# Side-chain choices in a minibinder for DNA polymerase IV

Target, the UmuC domain of Picrophilus torridus DNA polymerase IV: IMLIDFDYFFAQVEEINDPSLKGKPVVVSVYSGRNERSGAVATSNYEARALGIKSGMPLYRALEIGKNRAVFLPIRKDFYQKYSDKIMDIISEYSEKMEIASIDEAYIDIDGNDCKIGIANEIKNRILNETGIKVSIGIGINKVIAKMAAEMAKPNGIKCISADETGEFLNNIKINDIPGIG

Starting binder, 93 residues: MELEERIKEVVRKIFEENRDVLGEKAGWPFDVQLRINHDGIPALAIYMREPGGERPSKVASIKLDPNVDYKNDEETLEAVAIRLREFFERLRQ

The predicted pose of the binder on its target:
């Protein structure tokens, strides 16, 4: 199983559309239908995360942290969906079966458990070249392992946990983490 | 215009023939796209949407016979039918 996760997707699309945002903390916001600060952070780039602004954070809190340092943009879901559609079409070429989990996340079946790093690199390169979007790819024996691998690979990386490595990987998590399996 | 709808009719028929494999998904709404994949091989993408959903959640991508003339509608429909049935035969094994 391969999981493809689009890195800080909404903010990344905004950076591509407006290059002057490059290097700045960027926060994409969802408003709750009021003229108030009652929304939430949908996505923040890594510069904004360094300030402590994270996805899901109440907007009033993010505004306090960001003040004059961060660029706040309203969510433009239809605009990001066009990028997502192109990316999903590319990914769909690499497997007979694909699951679209969200606007920025997809699972595909790959043959075997060989850690198809070459295919993963091809997918990343095509997505980057054709859309400008950076993605992270996790590979594992199932969706759970693939998703964990992708989280470890972020940002802009590839991580494979082979079938042979899965036992040692799970044991290492148990030793170093609160009991998270199960 | 009419080719895409004729493709959908073929797909729907074969989905119903394979309800034992698909279950409720045999009745899901879907859209189709006839395309050339990155490797130059023709394919039919079937974008399936859960009833009541606004966006696709599952995609089947079926490789088609590269020796077929896809400007010919009847040959296209036959190629789709053959490869989609083969896909379901593989799922049963």
């Amino acid at each position: 199983i391969m999981l493809i996760d689009f890195d800080y997707f909404f903010a990344q699309v905004e950076e591509i559309n407006d290059p002057s945002l490059k290097g700045k903390p960027v926060v994409v916001s969802v408003y709750s239908g009021r003229n108030e600060r009652s929304g939430a952070v949908a996505t923040s780039n890594y510069e904004a995360r360094a300030l402590g602004i994270k996805s899901g954070m109440p907007l009033y809190r993010a505004l306090e942290i960001g003040k004059n340092r961060a660029v706040f943009l309203p969510i433009r879901k239809d605009f990001y969906q066009k990028y997502s559609d192109k990316i999903m079409d590319i990914i769909s070429e690499y497997s007979e079966k694909m699951e679209i989990a969200s606007i920025d996340e997809a699972y595909i079946d790959i043959d075997g458990n060989d850690c198809k790093i070459g295919i993963a690199n091809e997918i990343k390169n095509r997505i980057l070249n054709e859309t400008g979007i950076k993605v992270s790819i996790g590979i594992g024996i199932n969706k759970v392992i693939a998703k964990m691998a992708a989280e470890m690979a972020k940002p802009n990386g590839i991580k494979c946990i082979s079938a042979d490595e899965t036992g040692e990987f799970l044991n290492n998590i148990k030793i170093n983490d609160i009991p998270g399996i199960g | 215009m009419e080719l895409e709808e004729r493709i959908k009719e073929v797909v729907r028929k074969i989905f119903e023939e394979n309800r034992d494999v698909l279950g409720e998904k045999a009745g899901w709404p879907f859209d189709v796209q006839l395309r050339i994949n990155h490797d130059g091989i023709p394919a039919l993408a079937i974008y399936m949407r859960e009833p009541g959903g606004e966006r696709p959640s599952k995609v089947a991508s079926i490789k088609l016979d590269p020796n077929v003339d896809y400007k010919n509608d009847e040959e296209t429909l036959e190629a789709v039918a053959i490869r989609l049935r083969e896909f379901f035969e593989r799922l049963r094994q």

The target site runs from an acidic helical surface (Asp85, Asp89, Ser92, Glu93) through a loop bearing Glu96 into a strand (Lys97 to Ile100), which pairs with the binder's third strand. All structures and binding outcomes here are computed, not measured.

## 1. S61Q

Problem: Binder Ser61, in the third strand, hydrogen-bonds to the backbones of target Ser92 and Glu96. Is S61Q a gain, a loss or a wash?

Solution: A large predicted loss, so the start remains the running best. The variant cannot be placed reliably on the target. Glutamine may be too long to fit where the backbones meet.

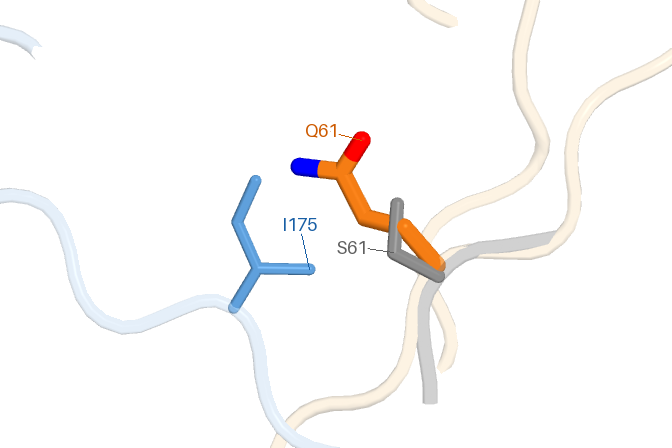
S61Q, with the old binder laid onto the new pose: old side chain gray, new one orange and target Ile175 blue. The close-ups each come from a single predicted structure, whose polar contacts are dashed; some don't hold up in repeat predictions, and the text doesn't count them.

## 2. L91E

Problem: Leu91, in the binder's second helix, only grazes target Lys97. Is L91E worth synthesizing for tighter binding?

Solution: Yes, it is predicted to bind far better and becomes the running best. Glu91 rests against target Lys97 in a salt bridge, and binder Lys58 gains another with target Glu99. Charge complementarity probably drives the improvement.

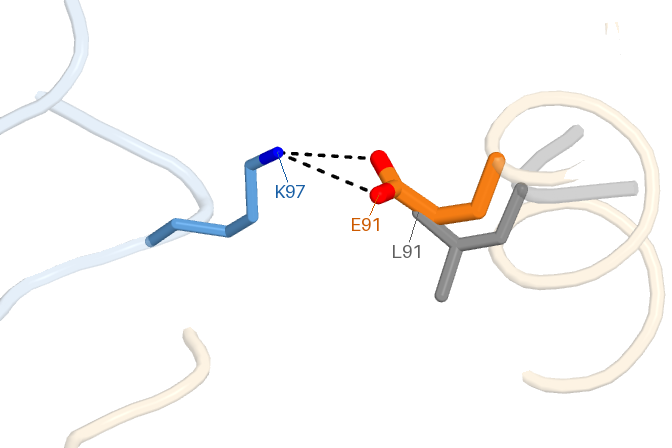
L91E beside target Lys97.

## 3. V59L

Problem: Binder Val59, in the third strand, pairs its backbone with target Met98 and nestles against Met98 and Ile100. Would you expect V59L to help engagement?

Solution: No, it is expected to hinder engagement, and valine stays. Leucine keeps those contacts and reaches target Ser92, but compact, beta-branched valine may suit the paired strand better.

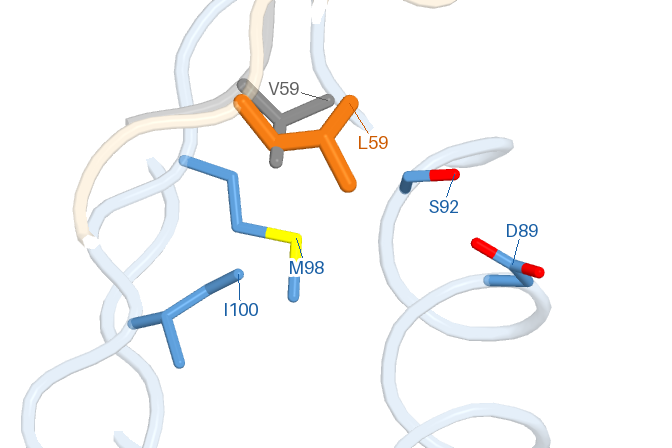
V59L with target Asp89, Ser92, Met98 and Ile100.

## 4. R35K

Problem: Arg35, in the binder's first strand, hydrogen-bonds to target Ser92. Is R35K a gain, a loss or a wash?

Solution: A predicted wash, so arginine stays. Lysine keeps that bond and adds a salt bridge to target Asp89 and a hydrogen bond to its backbone. Either long, positive side chain seems adequate here.

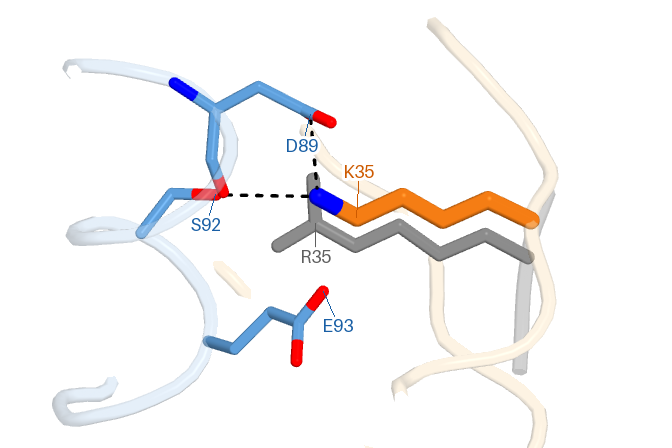
R35K with target Asp89, Ser92 and Glu93.

## 5. K58Y

Problem: Binder Lys58, in the third strand, forms a salt bridge with target Glu99 but lies near target Lys143. Is K58Y worth making?

Solution: Probably, though the predicted gain is slight. It becomes the running best. Tyrosine lies against target Lys97 and Met98, and relief from charge repulsion may outweigh the lost salt bridge.

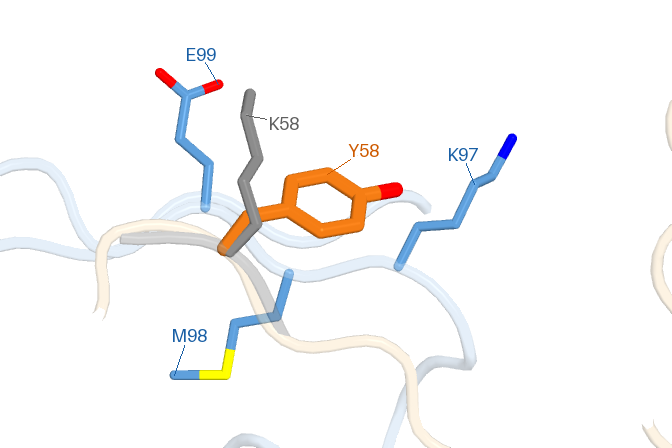
K58Y with target Lys97, Met98 and Glu99.

## 6. R35H

Problem: Binder Arg35 still hydrogen-bonds to target Ser92. Should R35H help the binder engage?

Solution: No, modelled binding worsens, and the change is dropped. Histidine makes no lasting target contact, and binder Arg55 trades its salt bridge with target Asp85 for a hydrogen bond to Gln81. Histidine probably lacks the reach and dependable charge that arginine and lysine share.

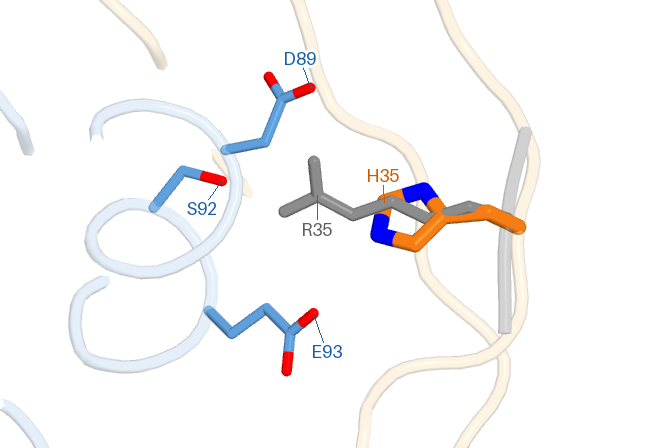
R35H with target Asp89, Ser92 and Glu93.

## 7. V59F

Problem: Binder Val59 sits against target Met98 and Ile100. Does V59F bring a gain, a loss or neither?

Solution: A large predicted loss, so valine stays. Phenylalanine touches target Ser92 and Met98 but gives up Ile100, while binder Ser61 loses its bond to the Ser92 backbone. The rigid ring may disturb the fit along the strand.

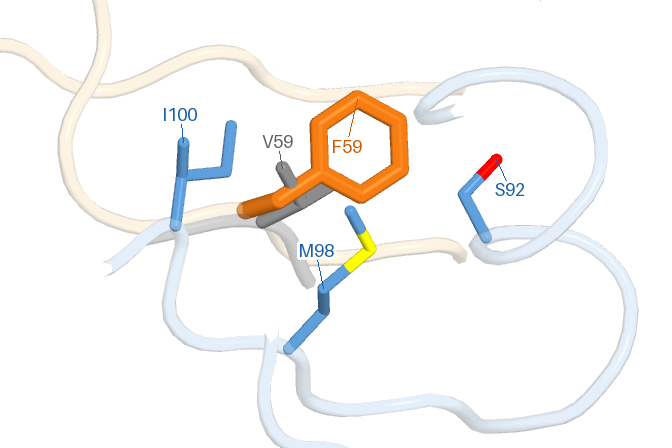
V59F with target Ser92, Met98 and Ile100.

## 8. N37R

Problem: Asn37, in the binder's first strand, leans on target Glu93. Does N37R merit synthesis for tighter binding?

Solution: Probably not; predicted binding is about the same, and asparagine stays. Arginine keeps the contact and hydrogen-bonds to the backbone of Glu93, but forms no salt bridge, which may limit its value.

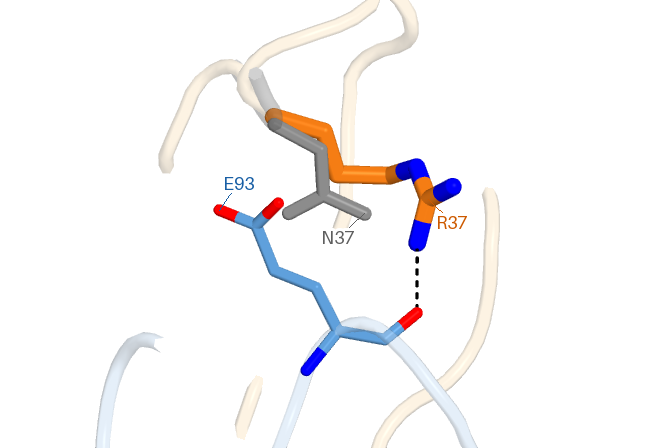
N37R beside target Glu93.

## 9. A60G

Problem: Binder Ala60, in the third strand, just brushes target Glu96. Would you expect A60G to help?

Solution: No, modelled engagement seems unaffected, and alanine stays. Glycine has equally little contact with Glu96. Binder Tyr58 loses its packing against target Lys97 and Met98 at no apparent cost.

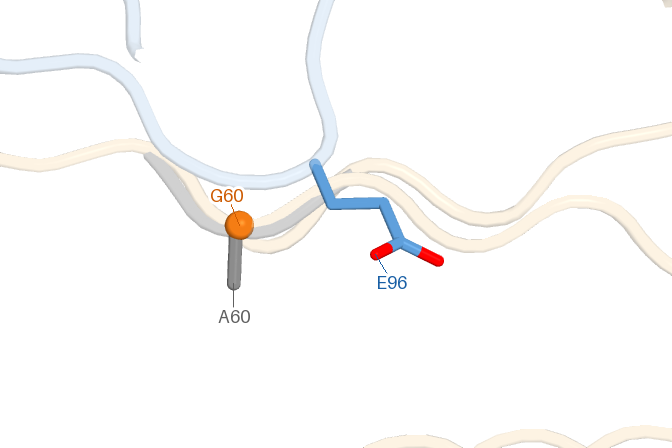
A60G beside target Glu96.

## 10. R35K

Problem: With Tyr58 now in the binder, R35K again replaces the arginine bonded to target Ser92. Gain, loss or wash?

Solution: Another predicted wash, leaving the running best unchanged. Lysine hydrogen-bonds to target Ser92 and the Asp89 backbone, apparently filling arginine's role, although binder Arg55 loses its salt bridge with target Asp85.

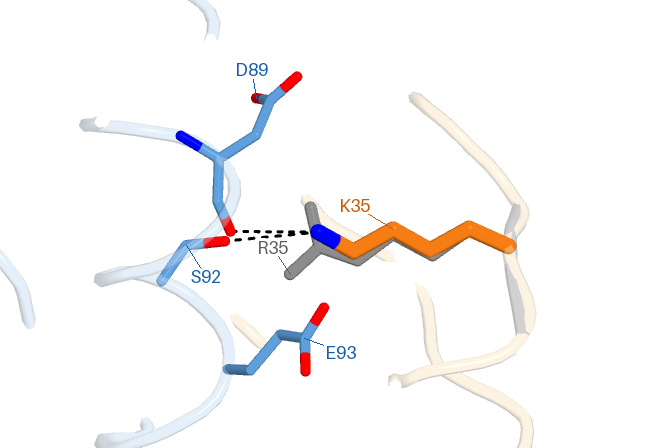
R35K with target Asp89, Ser92 and Glu93.

## 11. A60I

Problem: Binder Ala60 makes only glancing contact with target Glu96. Is A60I worth synthesizing?

Solution: Yes, predicted binding improves, making this the running best. The contacts do not explain why: isoleucine hardly touches Glu96, and binder Tyr58 loses its packing against target Lys97. A beta-branched residue might steady the strand.

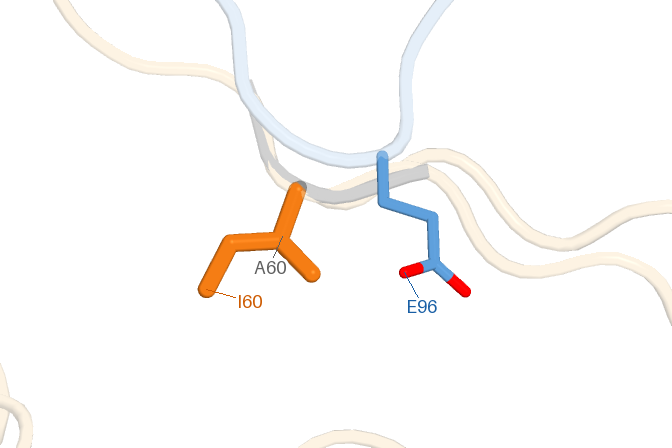
A60I beside target Glu96.

## 12. V59W

Problem: Binder Val59 still contacts target Met98 and Ile100. Should V59W improve engagement?

Solution: No, it is predicted to bind worse and is set aside. Tryptophan keeps both contacts and spreads onto target Met88, Asp89 and Ser92. However, binder Tyr47 loses its hydrogen bond to Asp89 and binder Tyr58 loses its packing, suggesting that the ring crowds its neighbours.

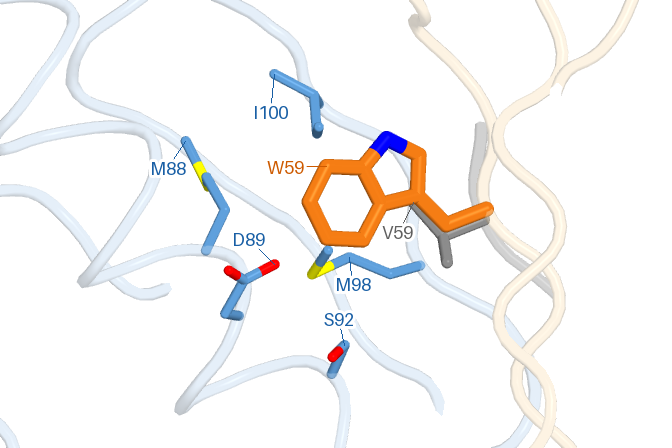
V59W with target Met88, Asp89, Ser92, Met98 and Ile100.

## 13. F87R

Problem: Phe87, in the binder's second helix, lies against target Glu96 and Lys97. Is F87R a gain, a loss or a wash?

Solution: A predicted loss, so phenylalanine stays. Arginine puts positive charge near target Lys97, and binder Glu91 no longer rests against that lysine. Repulsion and lost packing probably both contribute.

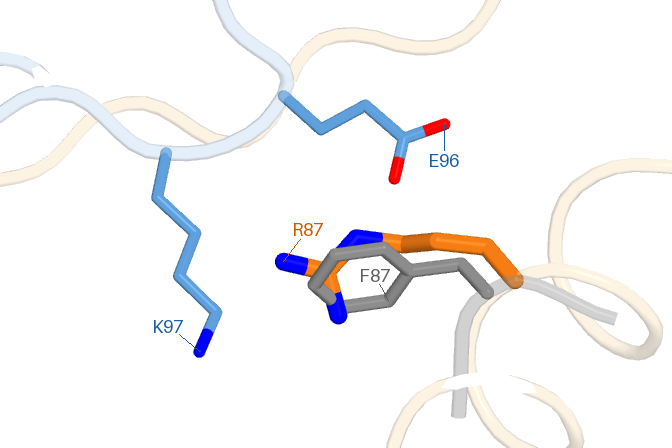
F87R with target Glu96 and Lys97.

## 14. Y58V

Problem: Binder Tyr58 now rests on target Met98 and Glu99. Is Y58V worth making for tighter binding?

Solution: Probably not; computed binding looks unchanged, and tyrosine stays. Valine scarcely reaches Met98, suggesting that the earlier benefit here owes more to removing lysine than to adding a ring.

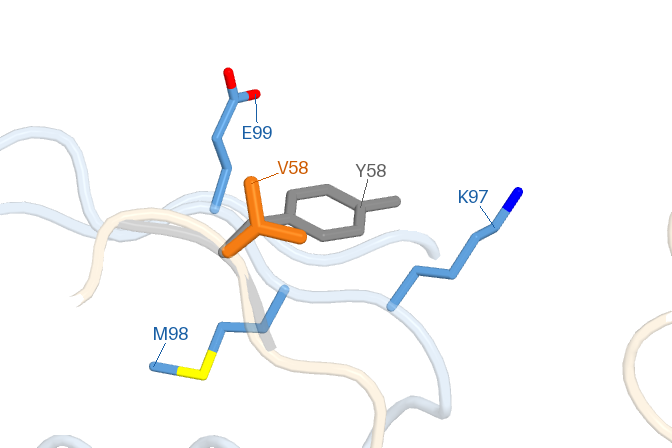
Y58V with target Lys97, Met98 and Glu99.

## What this target wants

The best design carries L91E, K58Y and A60I. Its interface is confidently modelled, and it is predicted to bind far better than the start.

Final sequence: MELEERIKEVVRKIFEENRDVLGEKAGWPFDVQLRINHDGIPALAIYMREPGGERPSYVISIKLDPNVDYKNDEETLEAVAIRLREFFERERQ

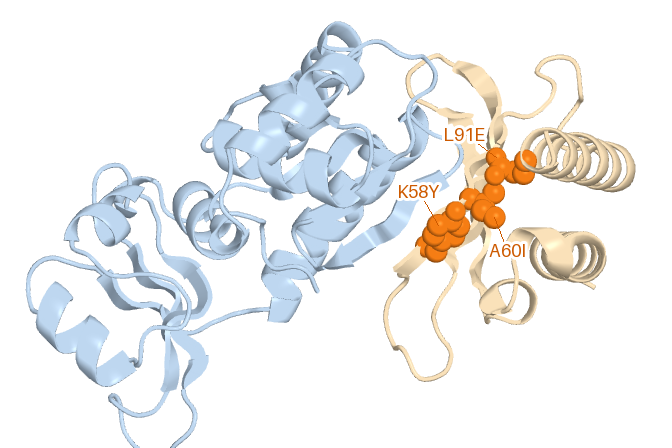
The final complex, with the target pale blue, the binder pale orange and the side chains changed from the start as orange spheres.

The predictions favor a binder strand whose Ser57, Val59 and Ser61 pair with the backbones of target Ile100, Met98 and Glu96. Binder positions 59 and 61 do best kept compact: leucine, phenylalanine and tryptophan at 59, and glutamine at 61, all fare worse. Isoleucine is preferred at 60, and an uncharged residue seems slightly preferable at 58.

Around target Lys97, the predictions favor glutamate at binder position 91 and phenylalanine, rather than positive arginine, at 87. Facing the acidic helix, binder position 35 accepts arginine or lysine but does worse with histidine, while arginine at 37 adds nothing. Overall, they favor matched charge and an uncrowded strand pairing over extra contacts alone.